# Mutational analysis of a nanobody against a DUF3237 protein

The target was a DUF3237 domain-containing protein from Rhodobacterales.

Target sequence: MRVTDIGAKAALPKPEIALRAAIRAEIGPAVEFETTHGWTRSVCPITGGVMRGEGLDGMIIPGGADFAQLLPDGSYAIEARYCVRLADGVTVMITNAGRMFPHASGGFQGRTRAAFETPAGPYAWLSEAVFFGTAQSERGDDHTVFIELWEALL

Starting nanobody, numbered sequentially along the chain: EVQLVESGGGVVQPGGSLRLSCAASGFTDSNYLMYWYRQAAGIERELIASISSRGSTYYVDSVKGRFTISRDNSENTMYLQMNSLRAEDTGLYYCAAQQTGKSWVSAEIYWGQGTLVTVSS

Here is the predicted structure of the unmutated complex.
């Protein structure tokens, strides 16, 4: 179904996607408690890590966190916020939110949406772009999240 | 070493009942979520019910009202009472458990080997 089937005069453009960045986020021990409504609050500090991409190499600044919820169906709703210091010294903020599900390999895997906040200058386009993410943990690694950010292009 | 062992599967007619058990060992306490999953031929494993260490339960719509999950923390055992069984309930039923108190990053899901439930006339 396209919008032309329901009254539009022209089709909307079909988006493409492009890989823009890979992130290895380092995390500390979570603080968790089961809420009165049967889900669990899980707050996980983000202690460091790296970002790599064309023109986007940087280091994660400690002090962010993931404010996750373990849901009764076994999935996690995540919302991570943290800053990255890029190689030229510019700082950007990332918010990355989504759902993580158990994966056959033993860790969790999922899809996210990411948003950037930037100062004025050469990185401002990040704040205007639309990013989808994939994220994964690995069995036996209790301190690392791997993330890829993919830009939607029209 | 964490181990989960299912039992209670078998062959039953439509409308019948079965009770599955999952014995857990190797956990240091009862602070873990427990799950029942099922896998029909040709499809991926699906969650059907879960129970927290405090007894909070969750059911998918297709089993709600027919299946009851329970657990006995003193015996480290979880149960699934399955009533009003249908042909579509046929599949391999897996017990799973997930230790709480850690982030999703460090969370691991432990699986049993499965117990077969066949609903046929």
């Amino acid at each position: 179904m396209r919008v032309t089937d329901i009254g539009a005069k022209a089709a909307l453009p079909k988006p493409e996607i492009a890989l823009r960045a890979a992130i290895r986020a380092e995390i500390g021990p979570a603080v968790e408690f089961e809420t009165t409504h049967g889900w669990t609050r899980s707050v996980c500090p983000i202690t460091g890590g790296v970002m790599r991409g064309e023109g986007l190499d940087g280091m994660i600044i400690p002090g962010g966190a993931d404010f996750a919820q373990l849901l009764p169906d076994g999935s996690y709703a995540i919302e991570a916020r943290y800053c990255v210091r890029l190689a030229d010294g510019v700082t950007v903020m990332i918010t990355n939110a989504g759902r993580m599900f158990p994966h056959a390999s033993g860790g969790f895997q999922g899809r996210t949406r990411a948003a950037f906040e930037t100062p004025a200058g050469p990185y401002a386009w990040l704040s205007e772009a639309v990013f989808f993410g994939t994220a994964q943990s690995e069995r036996g690694d209790d301190h690392t999240v791997f993330i890829e950010l993919w830009e939607a292009l029209l | 070493e964490v181990q989960l062992v299912e039992s209670g599967g078998g062959v039953v007619q439509p409308g019948g009942s079965l009770r599955l058990s999952c014995a857990a060992s190797g956990f240091t306490d009862s602070n873990y979520l427990m799950y029942w999953y099922r896998q029909a031929a040709g499809i991926e494993r699906e969650l059907i019910a879960s129970i927290s260490s405090r007894g909070s339960t969750y059911y998918v719509d297709s089993v709600k009202g027919r299946f009851t999950i329970s657990r006995d923390n003193s015996e480290n055992t979880m149960y699934l009472q399955m009533n009003s069984l249908r042909a579509e309930d046929t599949g391999l039923y897996y017990c799973a458990a997930q230790q709480t108190g850690k982030s999703w990053v460090s969370a691991e899901i432990y699986w049993g080997q499965g117990t077969l439930v066949t609903v046929s006339s």

All structures and binding changes described here were predicted by computation, not observed experimentally.

## Trial 1: S56R and W104F

The S56R/W104F variant reduced predicted binding relative to the starting design, which remained the current lead. The nanobody's Ser56, in CDR2, had hydrogen-bonded to target Glu34. Trp104, in CDR3, had hydrogen-bonded to target Asp66 amid a largely hydrophobic group including Tyr76, Ile78, Met100, Phe108 and Val145. Phenylalanine is smaller and lacks the indole NH, a plausible cost, but the variant could not be placed reliably and neither mutation was isolated.

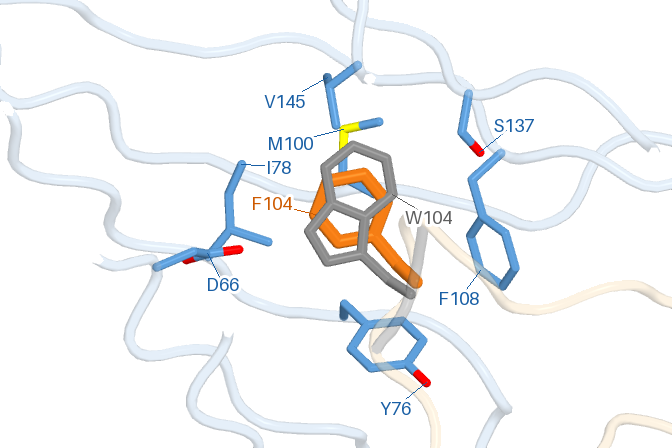
W104F among target residues including Asp66, Tyr76 and Phe108, with the old side chain gray, the new one orange and the target blue. Throughout, dashed lines are the polar contacts of just the one model drawn; only those that persist from model to model count as bonds in the text.

## Trial 2: S53N and Y58L

Predicted binding after S53N and Y58L was weaker, and the pair was discarded. In CDR2, Ser53 had only grazed target Glu34, whereas Tyr58 had rested against target Pro72 and Asp73. Losing an aromatic face beside proline may have mattered, although the variant's position was too uncertain to tell.

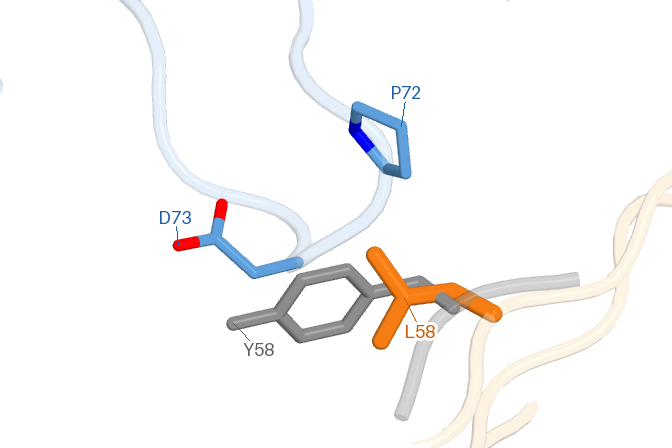
Y58L beside target Pro72 and Asp73.

## Trial 3: S103G

The model indicated that S103G strengthened the interface, and the variant became the current lead. Ser103 in CDR3 had lain against target Cys44; glycine instead formed a backbone hydrogen bond to target Glu32, while the nanobody's Ser106 lost contact with target Asp142. Glycine's conformational freedom probably helped the loop present its backbone to the carboxylate.

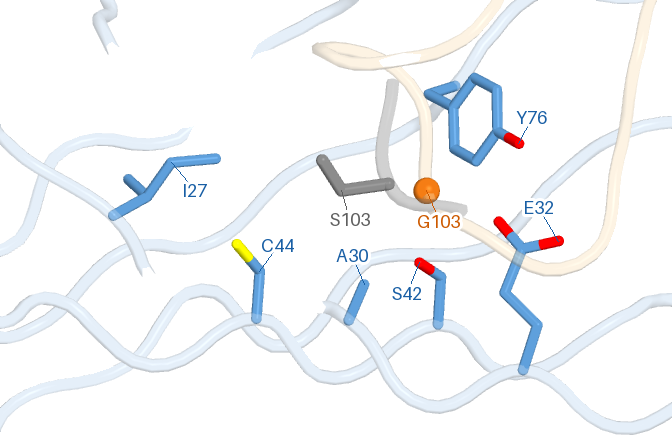
S103G among target residues including Glu32 and Cys44.

## Trial 4: R54K and G101R

Were R54K and G101R adopted, the target would be expected to be held more weakly, so the current lead stood. In CDR2, Lys54 made fuller contact with target Glu34 than arginine did in the lead. In CDR3, Gly101's backbone hydrogen bond to target Glu32 disappeared, leaving Arg101 only brushing Ala30 and Glu32. That loss offered a possible explanation.

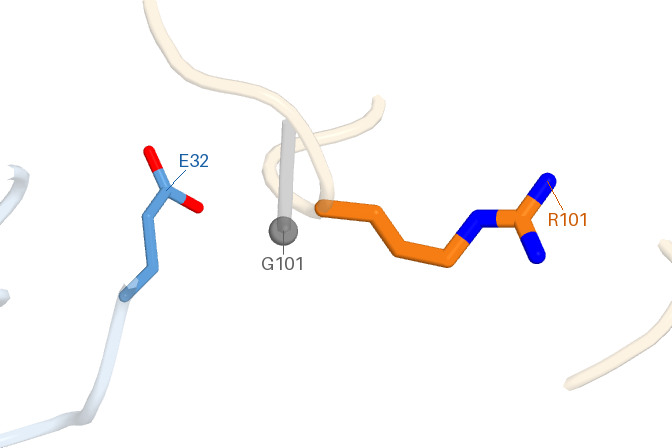
G101R near target Glu32.

## Trial 5: A107S

The computed verdict on A107S was essentially unchanged binding, and it was not retained. Serine, like alanine, sat against target Phe108, suggesting that this CDR3 position accepted either small side chain. A new salt bridge between the nanobody's Glu108 and target Arg139 brought no evident net benefit.

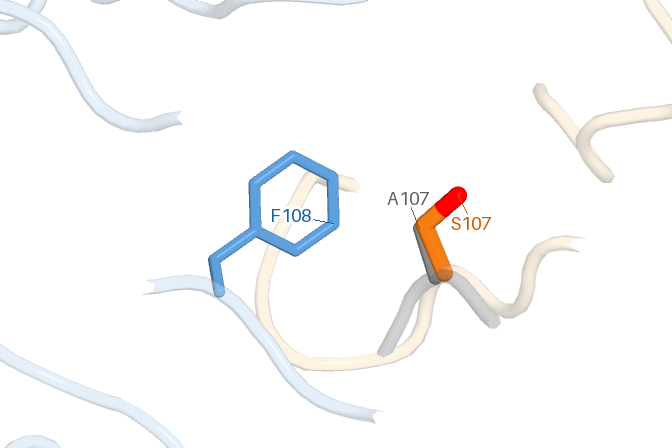
A107S beside target Phe108.

## Trial 6: Y58F and V105N

With Y58F and V105N in place, predicted binding was weaker than for the current lead, and both were dropped. Phe58 preserved the CDR2 contact with target Pro72. In CDR3, Asn105 kept valine's contacts with target Ile27 and Asp142 and added a hydrogen bond to the Thr144 backbone, but lost Val145. The bond may not have repaid the cost of desolvating an amide beside hydrophobic residues.

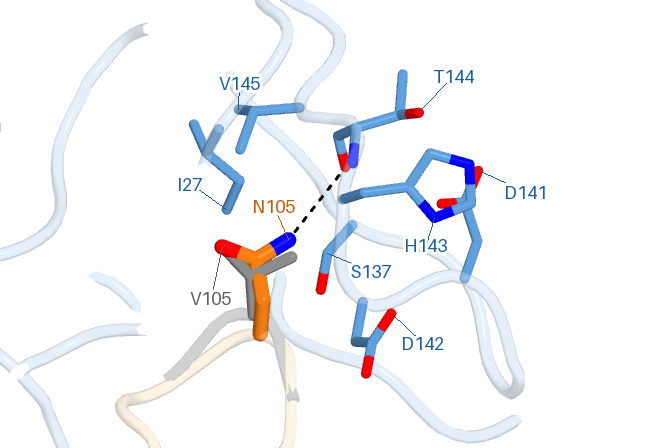
V105N among target residues including Ile27, Asp142, Thr144 and Val145.

## Trial 7: R54K and A107M

The R54K/A107M variant lowered modelled binding and was set aside. The nanobody's Lys54 again lay closer to target Glu34, and Met107 reached target Tyr76 as well as Phe108. These added contacts did not explain the decline. Methionine may have crowded the site, but R54K, also present in trial 4, could have been responsible.

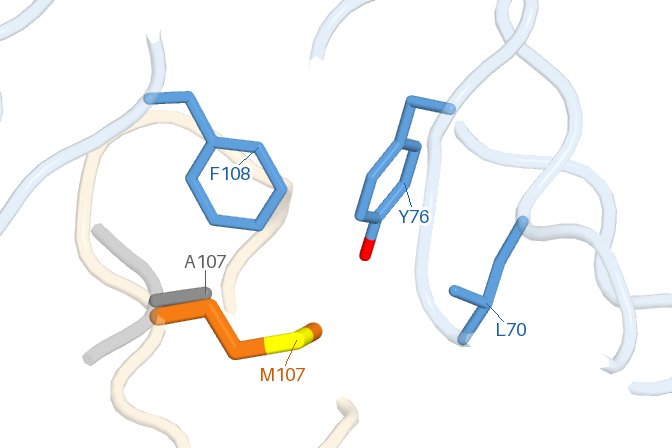
A107M beside target Leu70, Tyr76 and Phe108.

## Trial 8: L33K and G101Y

Computed binding after L33K and G101Y was far weaker, and neither was kept. Leu33 in CDR1 had contacted target Leu70, and Gly101 in CDR3 had bonded to target Glu32. No dependable arrangement emerged for the variant. A charge beside leucine, a bulky ring in place of glycine, or both could have disrupted the fit.

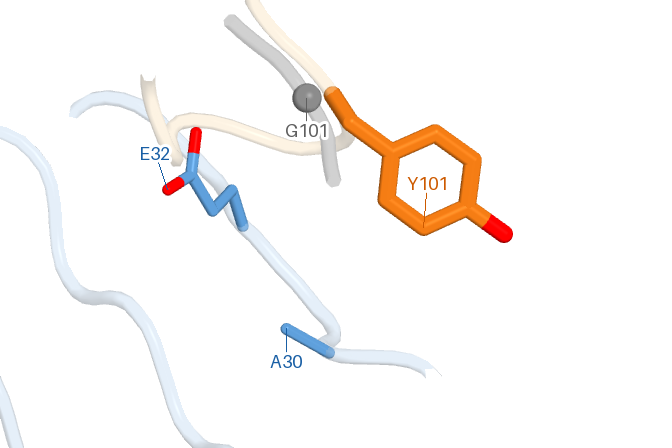
G101Y laid onto the earlier design's pose, near target Ala30 and Glu32.

## Trial 9: L33Y and E108W

According to the model, L33Y and E108W strengthened the interface, and both joined S103G in the current lead. The nanobody's Tyr33 retained the contact with target Leu70 and added hydrogen bonds to Thr40 and the Gly38 backbone. In CDR3, Glu108 had only skimmed target Arg139 and Gly140, whereas tryptophan lay against Arg139. The nanobody's Val105 and Ala107 also gained contacts with target Ser137 and Tyr76, respectively. Tyrosine combines a nonpolar ring with a hydroxyl, and indole pairs well with arginine, so either mutation could have contributed.

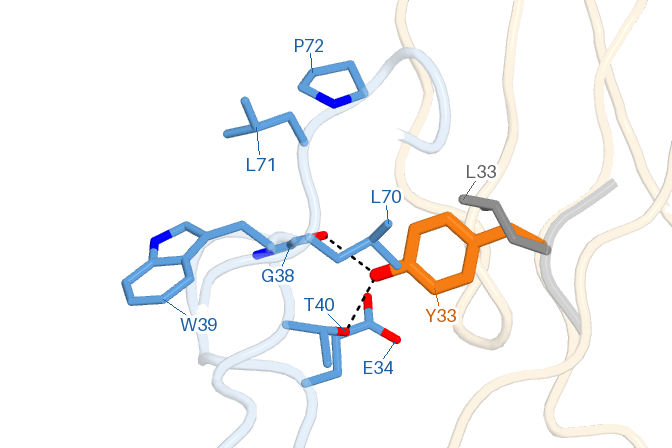
L33Y among target residues including Gly38, Thr40 and Leu70.

## Trial 10: G101K and V105W

Adopting G101K and V105W was predicted to loosen the hold on the target greatly, so the current lead was retained. The nanobody's Lys101 lost the backbone hydrogen bond to target Glu32. Trp105 gave up target Ser137 but reached Cys44 and Val145 and bonded to the Asp142 backbone. Elsewhere, the nanobody's Tyr35 and Gln98 lost contacts with target Asp73 and Gly74, suggesting that the added bulk shifted the interface.

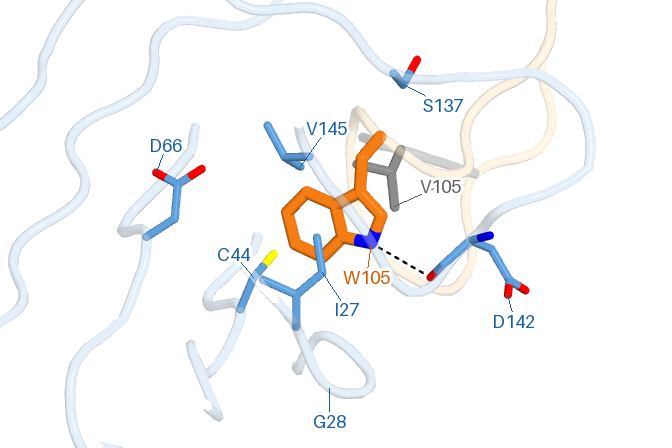
V105W among target residues including Ile27, Cys44, Asp142 and Val145.

## Trial 11: A107F and Y110E

The verdict on A107F and Y110E was sharply reduced predicted binding, and both were rejected. In CDR3, Ala107 had fitted against target Tyr76 and Phe108, while Tyr110 scarcely reached target Arg139. The variant could not be positioned with confidence. Crowding at position 107 would agree with the serine and methionine trials, but an effect of Y110E could not be excluded.

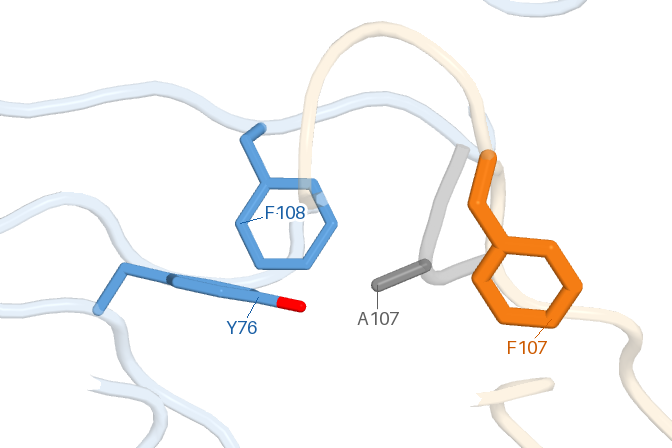
A107F beside target Tyr76 and Phe108.

## Trial 12: R54S

With R54S in place, modelled binding was about the same as for the current lead, which kept arginine. In that lead, the nanobody's Arg54 rested against target Glu34 and bonded to it through its own backbone. Serine also hydrogen-bonded to Glu34, suggesting that the positive charge was dispensable.

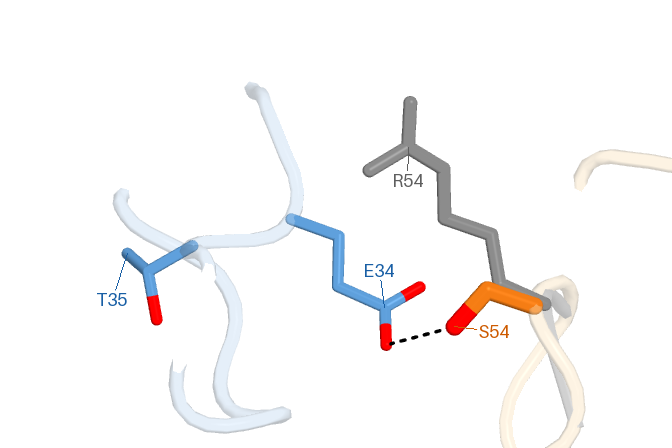
R54S near target Glu34 and Thr35.

## Trial 13: Y35F and S56H

The model gave Y35F and S56H a stronger interface, and both entered the current lead. Phe35 in CDR1 kept tyrosine's contacts with target Asp73 and Gly74. His56 in CDR2 settled against target Gly38, which serine had hardly reached, and the backbone of Ile109 in CDR3 gained a hydrogen bond to target Arg139. Better filling near Gly38 or removal of an unneeded hydroxyl may have helped; the two were not separated.

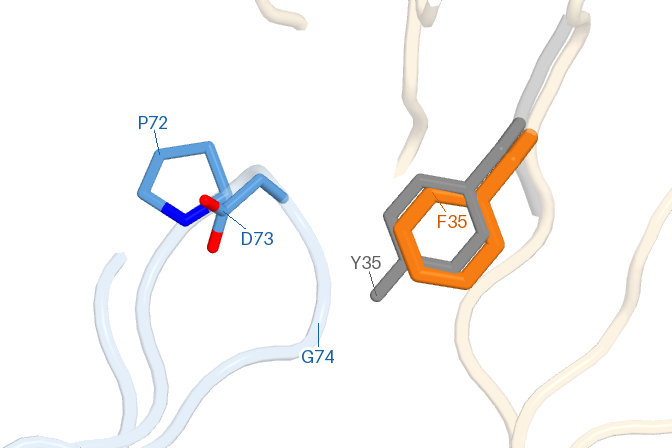
Y35F beside target Pro72, Asp73 and Gly74.

## Trial 14: R54H

Were R54H adopted, the target would be held about equally tightly in the model, so it was not carried forward. The nanobody's His54 preserved arginine's interactions with target Glu34 and added a side-chain hydrogen bond to it. Competition from water may have left that bond with little net value.

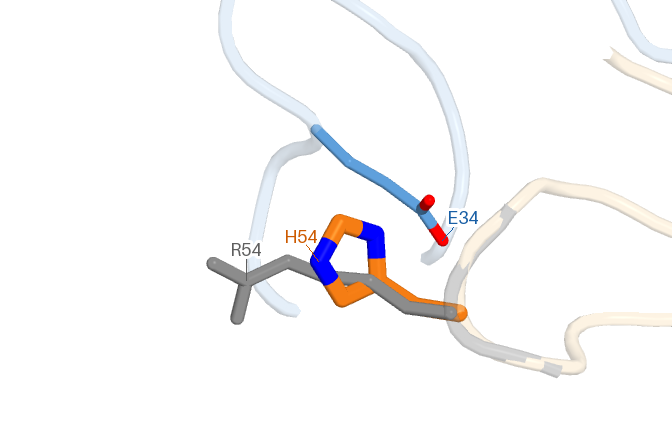
R54H beside target Glu34.

## Trial 15: R54H and T57A

The predicted verdict on R54H with T57A was much the same binding, and the current lead stood. The nanobody's His54 bonded to target Glu34 as before, and Trp108 gained a contact with target Glu138. Neither threonine nor alanine at CDR2 position 57 engaged the target steadily, consistent with the neutral result.

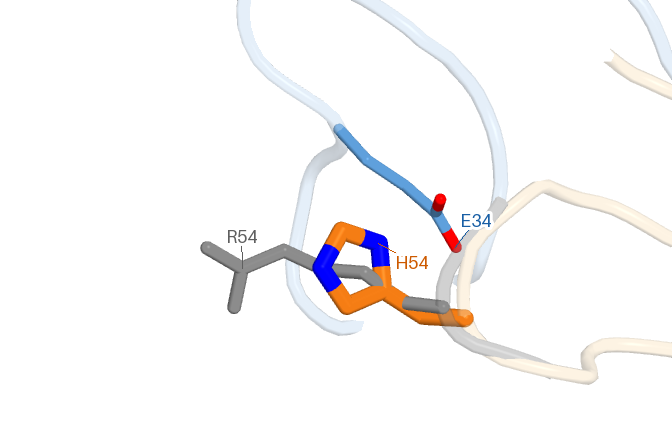
R54H in the double variant, beside target Glu34.

## The resulting design

The best design carried L33Y, Y35F, S56H, S103G and E108W. Its predicted binding was far stronger than the starting design's, although the interface was modelled with only moderate confidence.

Final sequence: EVQLVESGGGVVQPGGSLRLSCAASGFTDSNYYMFWYRQAAGIERELIASISSRGHTYYVDSVKGRFTISRDNSENTMYLQMNSLRAEDTGLYYCAAQQTGKGWVSAWIYWGQGTLVTVSS

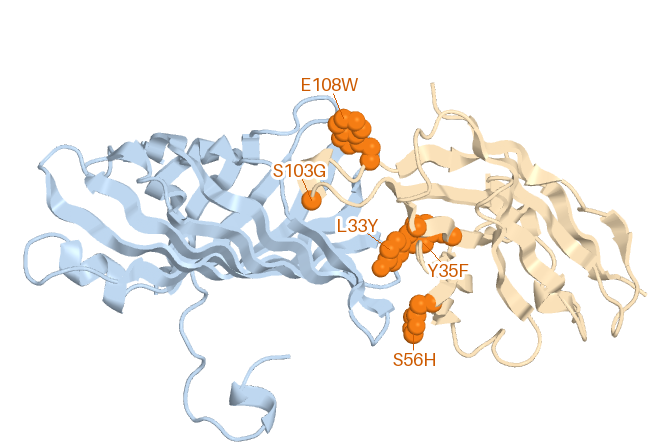
The final complex, with the target pale blue, the nanobody pale orange and side chains that differ from the start as orange spheres.

## What the predictions favored

The predictions favored a CDR3 with Trp104 reaching target Asp66 across a hydrophobic patch, and with glycines at 101 and 103 offering backbone hydrogen bonds to target Glu32. Valine suited position 105, near target Ile27, and alanine or serine suited 107, against target Phe108.

Around this core, the favored nanobody placed rings against the target: Tyr33 at Thr40 and Leu70, Phe35 at Asp73 and Gly74, His56 at Gly38, Tyr58 at Pro72 and Trp108 at Arg139. Position 54 accepted arginine, serine or histidine as a hydrogen-bonding partner for target Glu34.

The changes to avoid, all inferred from paired mutations, were large side chains at 101 or 107, a polar or bulky residue at 105, lysine at 33 and possibly 54, and loss of the indole at 104 or the ring at 58. Additional contacts alone did not ensure stronger predicted binding.